# A minibinder for the DUF1273 domain-containing protein

The target is a DUF1273 domain-containing protein from Periweissella; the sequence shown may be one domain of it.

Target: MTRLWVTGYRAYELGIFKKDDPKIKIIKYALKAELIRQFEQGVDWVITGPQLGIEQWTIEVVNELKQDYAVKIAMMAPYLNIEKNWNDEKKGQLAKLKTQVDYYASVSMQEYQNPSQLKGYQKFMVNHTDCALMIYDPEFEGKTKHDYALITNLQISKNYTWQTVSFDDLQEFAIAFGEEQESDKNY

Starting minibinder, the first reference: VSARERAIRALLLFRGFIEAAAGAIQRPGDHEPLDEDDVRIFIKNIPRGRERAIRALRAYLESIR

Computed backbone of the complex, before any changes:
């Protein structure tokens, strides 16, 4: 059993507000490529959070890949009702994803009160995973900066591997995605 | 793909930091509420020389403190 923690940018940090934003297809293409590589190396659980952006898109991609790979997906929320201020469309999407994962739980059994809940969540995620994949570029910070700092410092004292997908990496995936679309179009 | 096409695609992928910040402020129901950390992150990601955008974000930061 090998458990992969996947996290990264929230949708608003990438300027993504609509479900038809063309960046989403590129990000999902990158997630698919990286997740397949991880599954072929023995990952059989993906553990992620409920955040709009990389975390929710990861759930969607893993659900597609289950047709070809024997893998499971867990959504772990840091606290209760994280979606309470989201609009109805976003609340509905989260509710749908909760029904589609193999496991859902909240680490804190309270609504947000203070940063200690986020520290407890990070500790839980590291202790219940074996490696991490982050769609994140440390030169262009986002909220994931806290997870990045934890994981990169952890590697020194624990055998915990991690990988990032930077904006440079996403640019290469965008080129590859575009080439694949042109080839399909010509057939 | 040509080097020109790669450059254009890279610019489009990374063009959006001011747009992302403005969009997030304008659409409070499309994400969790922005906090001071979000606004400081927006400021940090703005390219140097975009001083009007930086000043606007600093003013917004003061308004939510």
């Amino acid at each position: 059993m090998t458990r992969l923690w996947v996290t990264g940018y929230r949708a608003y940090e990438l300027g993504i507000f609509k479900k038809d934003d063309p960046k989403i297809k590129i990000i999902k293409y990158a997630l698919k490529a990286e997740l397949i590589r991880q599954f072929e190396q023995g990952v059989d659980w993906v553990i992620t959070g409920p955040q709009l952006g990389i975390e929710q898109w990861t759930i969607e991609v893993v659900n597609e890949l289950k047709q070809d790979y024997a893998v499971k997906i867990a959504m772990m929320a840091p606290y209760l009702n994280i979606e309470k201020n989201w609009n109805d469309e976003k609340k509905g999407q989260l509710a749908k994803l909760k029904t589609q994962v193999d496991y859902y739980a909240s680490v804190s059994m309270q609504e947000y009160q203070n940063p200690s809940q986020l520290k407890g969540y990070q500790k839980f995620m590291v202790n219940h995973t074996d490696c991490a994949l982050m769609i994140y570029d440390p030169e262009f910070e986002g909220k994931t900066k806290h997870d990045y700092a934890l994981i990169t410092n952890l590697q020194i004292s624990k055998n915990y591997t991690w990988q990032t997908v930077s904006f440079d990496d996403l640019q290469e995936f965008a080129i590859a995605f575009g080439e694949e679309q042109e080839s399909d179009k010509n057939y | 793909v040509s080097a020109r096409e790669r450059a254009i695609r890279a610019l489009l992928l990374f063009r959006g930091f001011i747009e992302a910040a403005a969009g997030a402020i304008q659409r409070p129901g499309d994400h969790e509420p922005l906090d001071e950390d979000d606004v400081r992150i927006f400021i940090k990601n703005i390219p140097r020389g975009r001083e009007r955008a930086i000043r606007a974000l600093r003013a917004y930061l003061e308004s939510i403190r």

Every structure and every binding outcome here is computed; nothing was measured at the bench.

## The end of helix 1 and the loop after it

Design 1 makes a single edit, A24->D. Predicted affinity falls sharply, and the reference stays as it was. A24 sits near the end of the binder's helix 1, where its small side chain rests against the target's Y12 and F17. With D24 the model no longer settles on a trustworthy placement, so there are no new contacts to read. A likely reason is that a negative charge is poorly suited to a spot lined by two aromatic side chains.

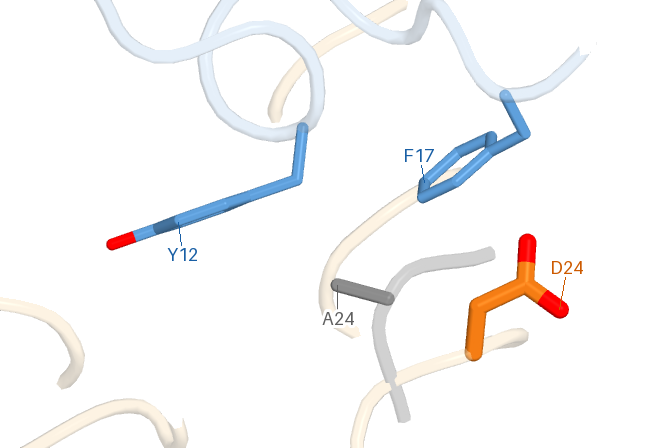
A24->D beside the target's Y12 and F17, with the old side chain in gray, the new one in orange and the target's residues in blue. Dashes in these pictures mark polar contacts in a single prediction; the discussion ignores those that don't recur across predictions.

Design 2 combines R27->N in the loop with D37->E at the start of helix 2. It ranks far better and becomes the reference. N27 still touches the target's F17, as R27 did. D37 had a salt bridge with the target's K145 and a hydrogen bond to H146; E37 keeps both and adds a salt bridge with K143. Elsewhere, the binder's D30 gains a salt bridge with the target's K90, and R15 a hydrogen bond to Q171. The longer acid probably helps by engaging both lysines, though the two edits are not separated.

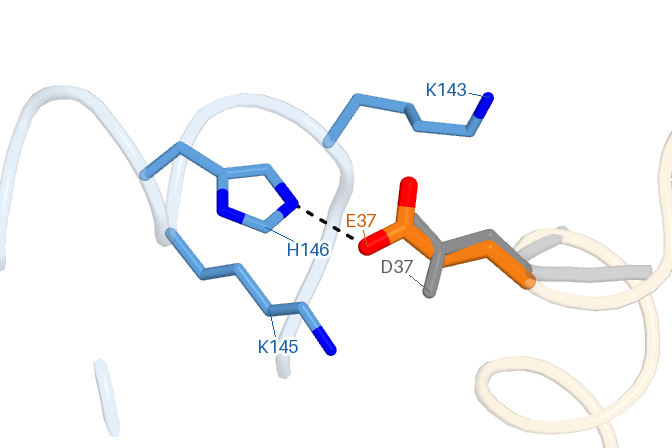
D37->E beside the target's K143, K145 and H146.

Design 3 brings N27->V, G29->M and D38->W. Predicted affinity drops a long way, and none of the three is kept. In the reference, N27 touches the target's F17, the backbone of G29 hydrogen-bonds with the backbone of N87, and D38 has both a hydrogen bond to Y12 and a salt bridge with K143. No reliable pose remains to show what replaces these. W38 cannot supply the negative charge that D38 offers K143, which may contribute, but any of the edits could be responsible.

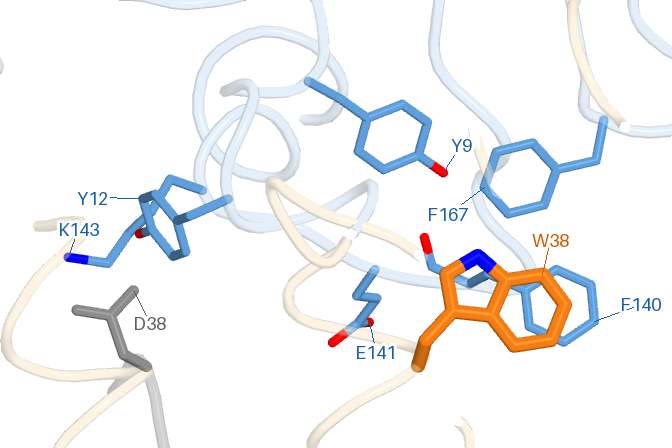
D38->W, with the variant laid onto the earlier design's pose, near the target's Y12, K143, F140 and F167.

Design 4 tries A20->L, D30->N and L34->E together. It ranks far worse, so the reference is unchanged. A20, on helix 1, only grazes the target around E13, L14 and G15. In the loop, D30 has a salt bridge with the target's K90 and a hydrogen bond to N87, while L34 lies against Y12. The predicted complex loses its definition with all three in place. Putting a charge at 34, against an aromatic ring, is one plausible cause; the bundle cannot confirm it.

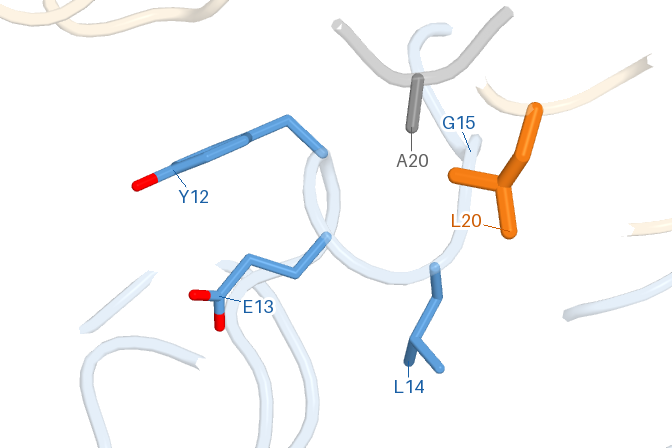
A20->L beside the target's Y12, E13, L14 and G15.

Design 5 edits three residues that all touch the target's Y12: A24->I, H31->D and L34->I. The result is another large fall in predicted affinity, and the reference stands. Again the binder has no dependable position, so the lost contacts cannot be compared with new ones. I24 is bulkier than alanine and D31 brings a negative charge; either may disturb the surface around Y12, but the design does not say which.

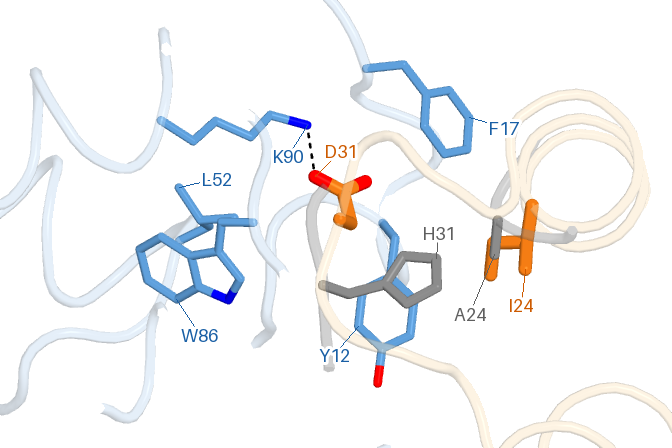
H31->D and A24->I near the target's Y12, F17, L52, W86 and K90.

## Helix 2 facing Y12, and the loop beside W86

Design 6 is F42->L alone, on helix 2. It ranks better and becomes the reference. The edited position does not explain this: F42 lies against the target's Y12, whereas L42 holds no lasting contact. The changes on helix 1 are more suggestive. The binder's R9 gains a salt bridge with the target's E172, and L13 moves from K23 and I26 to F140. Perhaps this resettling more than repays the contact lost at 42.

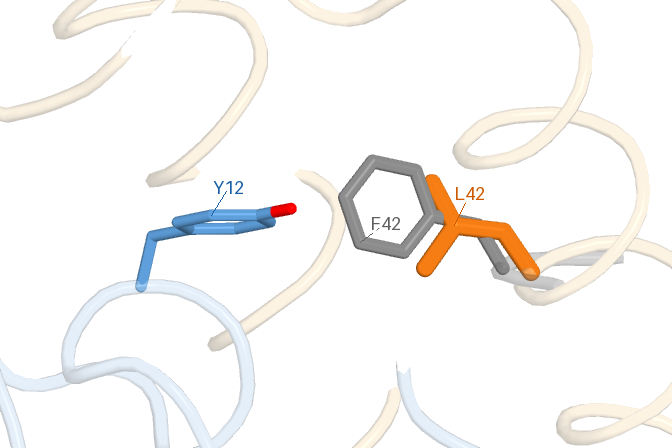
F42->L beside the target's Y12.

Design 7 joins E32->D in the loop to E51->K and L61->K on helix 2. Predicted affinity rises, and all three edits are carried forward. E32 makes only slight contact with the target's I82 and W86, while D32 forms a hydrogen bond to W86. Positions 51 and 61 stay clear of the target before and after. The new bond at 32 is the most visible local gain, so it may matter most, but the lysines were not tested apart from it.

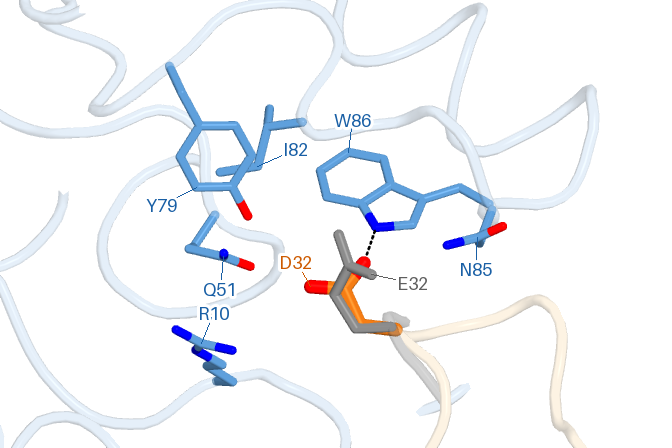
E32->D near the target's W86, I82, N85 and Y79.

Design 8 takes A24->N, G29->A and D30->E. It ranks worse, and the reference remains. N24 actually gains something: its side chain hydrogen-bonds to the backbone of the target's Y12. The loop, however, loses its hold. A29 no longer makes G29's backbone hydrogen bonds with N87, and E30 lacks D30's hydrogen bond to the same residue. Nearby, N27 loses F17, H31 loses Y12 and P33 loses N85. The loosened loop probably outweighs the new bond at 24.

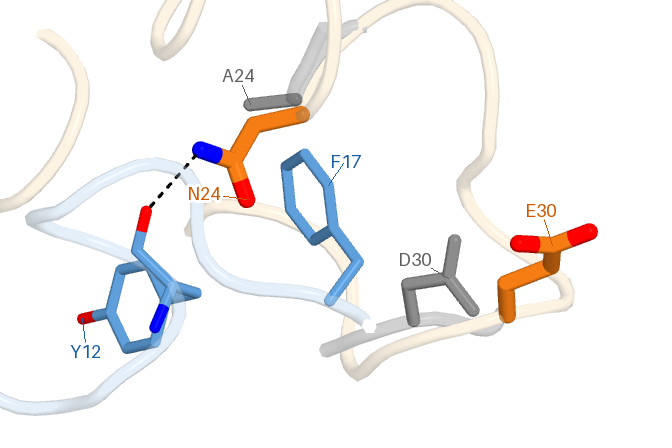
D30->E and A24->N near the target's Y12 and F17, with the old binder laid onto the new pose.

## The basic side of helix 2, and the loop at F17

Design 9 pairs K44->N with R52->Q. Predicted affinity is about level with the reference, which is retained. On paper the edits give up a good deal: K44's salt bridge with the target's E141, and R52's with E139 and D168. Q52 still touches F140. Elsewhere, D32 gains a hydrogen bond to the target's Q51 and L42 reaches Y12, but R9 loses E172. These gains may offset the losses; the contacts do not settle it.

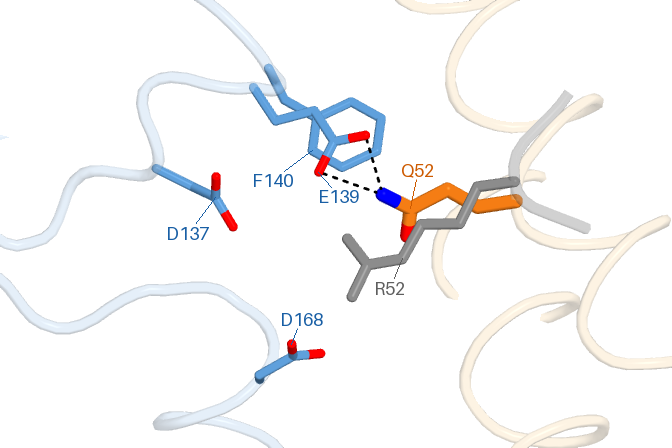
R52->Q beside the target's E139, F140, D168 and D137.

Design 10 is N27->H alone. It ranks about the same, and N27 stays in the reference. Both side chains touch the target's F17, which may be why the exchange matters so little. D32 gains a hydrogen bond to the target's Q51, while D38 loses its own to Y12.

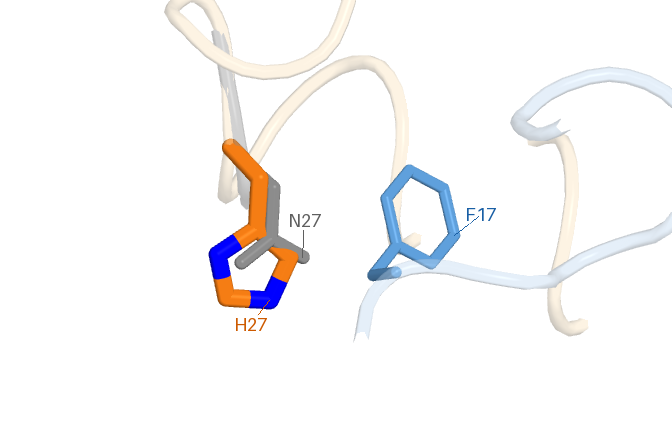
N27->H beside the target's F17.

Design 11 repeats N27->H and adds G29->H and H31->G. This time predicted affinity falls, and nothing is kept. H27 was neutral by itself, so the drop points to the other two edits or to the combination. H29 preserves the backbone hydrogen bonds with the target's N87. G31, by contrast, loses H31's contact with Y12, and P33 comes away from N85. Having no side chain at 31 is the likelier weakness.

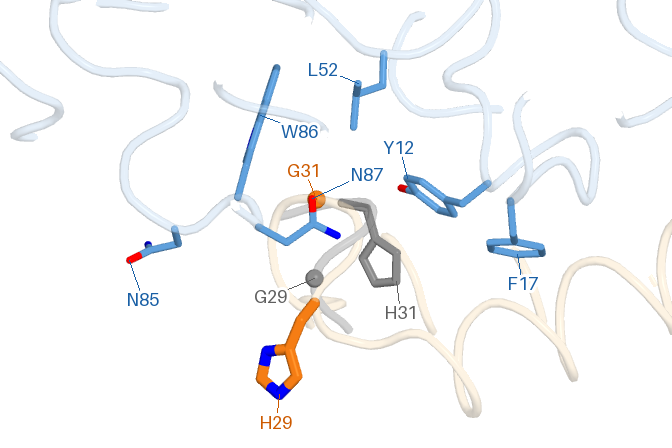
G29->H and H31->G near the target's Y12, N87, W86, N85 and L52.

## Acids at the start of helix 2

Design 12 combines N27->Q, E37->T and G49->N. It ranks far worse, and the reference holds. E37 has salt bridges with the target's K143 and K145 and a hydrogen bond to H146; G49 makes only glancing contact with F140. The model cannot place this variant with any assurance. T37 is short and uncharged, so it cannot form those salt bridges, a probable but unisolated cause.

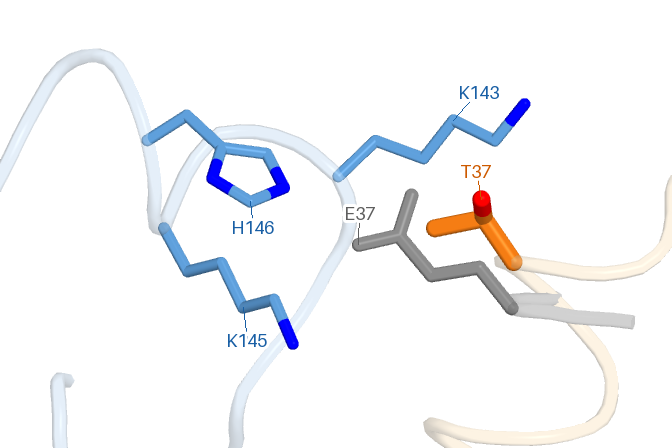
E37->T beside the target's K143, K145 and H146.

Design 13 tests D38->Q by itself. Predicted affinity falls, and D38 is retained. Q38 keeps the hydrogen bond to the target's Y12 and still touches K143, but the salt bridge with K143 is gone. Because this edit stands alone, the fall can be assigned to it, and the missing negative charge is the natural explanation.

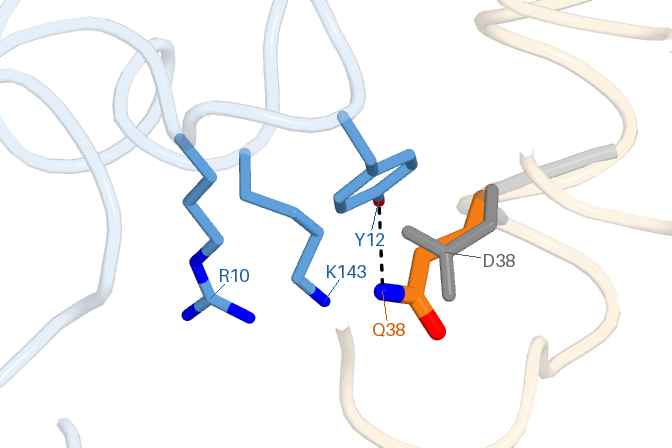
D38->Q beside the target's K143, Y12 and R10.

## F42 again, with the loop and the far end of helix 2

Design 14 carries D30->N, L42->F and R58->E. It ranks better and becomes the reference. N30 keeps its contact with the target's F17 but gives up D30's hydrogen bond to N87 and its contact with K90. F42 again lies against Y12, position 58 touches nothing on the target, and the binder's R48 gains a salt bridge with E141. The restored contact between aromatic side chains may help, though the edits came as a set.

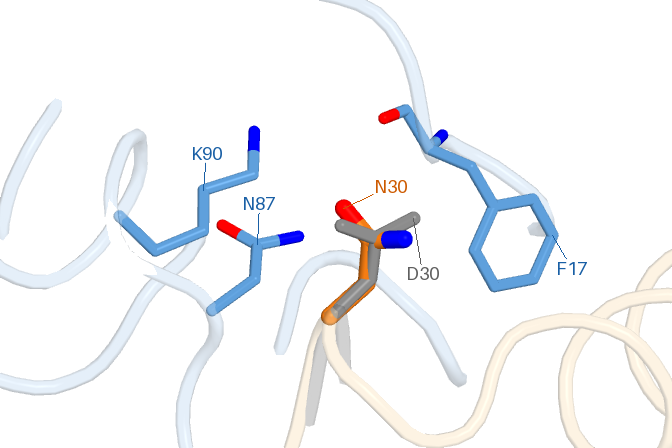
D30->N near the target's F17, N87 and K90.

Design 15 puts N27->H together with P47->E. The ranking hardly moves, and the reference is not replaced. H27 touches the target's F17 as N27 does, and position 47 is free of the target either way. A24 loses Y12, and R48 loses its salt bridge with E141, yet no clear penalty follows; the contacts do not explain why.

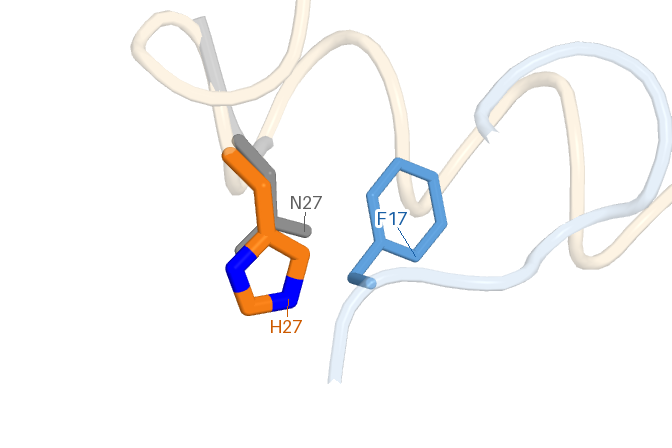
N27->H beside the target's F17.

Design 14 is therefore the overall best, predicted to bind far better than the starting minibinder. F42 is back to its original identity; the lasting edits are R27->N, D30->N, E32->D, D37->E, E51->K, R58->E and L61->K.

Final minibinder: VSARERAIRALLLFRGFIEAAAGAIQNPGNHDPLDEEDVRIFIKNIPRGRKRAIRALEAYKESIR

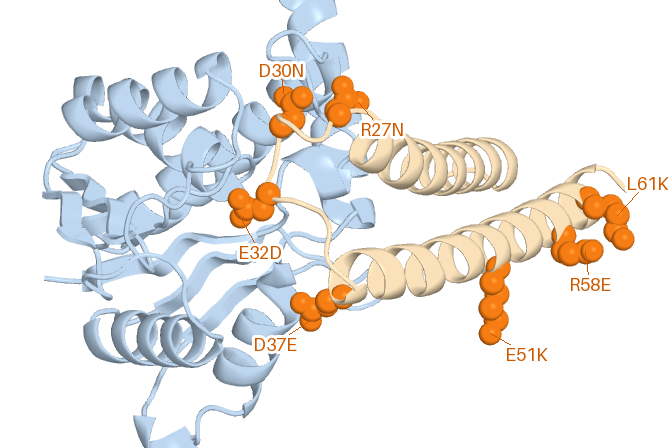
The whole final complex, with the target in pale blue, the binder in pale orange and the side chains that differ from the start as orange spheres.

## What this target wants from a binder

The predictions favor acids at the start of helix 2. Position 38 has the clearest evidence: aspartate outranks glutamine in a direct swap. At 37, glutamate suits the target's K143, K145 and H146, although its edits always came with others.

Around the target's Y12 and F17, they favor a small, uncharged residue at 24. Aspartate there fails alone; isoleucine and asparagine appear only in bundles that fell. H31 and L34 also meet Y12, and every bundle replacing either one ranked worse. F42 suits Y12 too, but leucine did well in an earlier background, so that preference depends on context.

In the loop, glycine at 29 is the safer choice, as its backbone bonds with N87 and all bundles changing it fell. Asparagine and histidine serve equally at 27, and D32 can bond W86. Position 30 is unresolved: asparagine appears in both a failed bundle and the best design.

Farther along helix 2, K44, R48 and R52 match the target's acidic E139, E141 and D168. Neutral replacements at 44 and 52 cost little, so these charges look useful rather than essential. L13 and F17 give the target's F140 and F167 greasy partners, but neither was edited.

The main things to avoid are a charge at 24, loss of the acid at 38, and, more tentatively, loss of the acid at 37 or changes to the loop residues that hold Y12 and N87.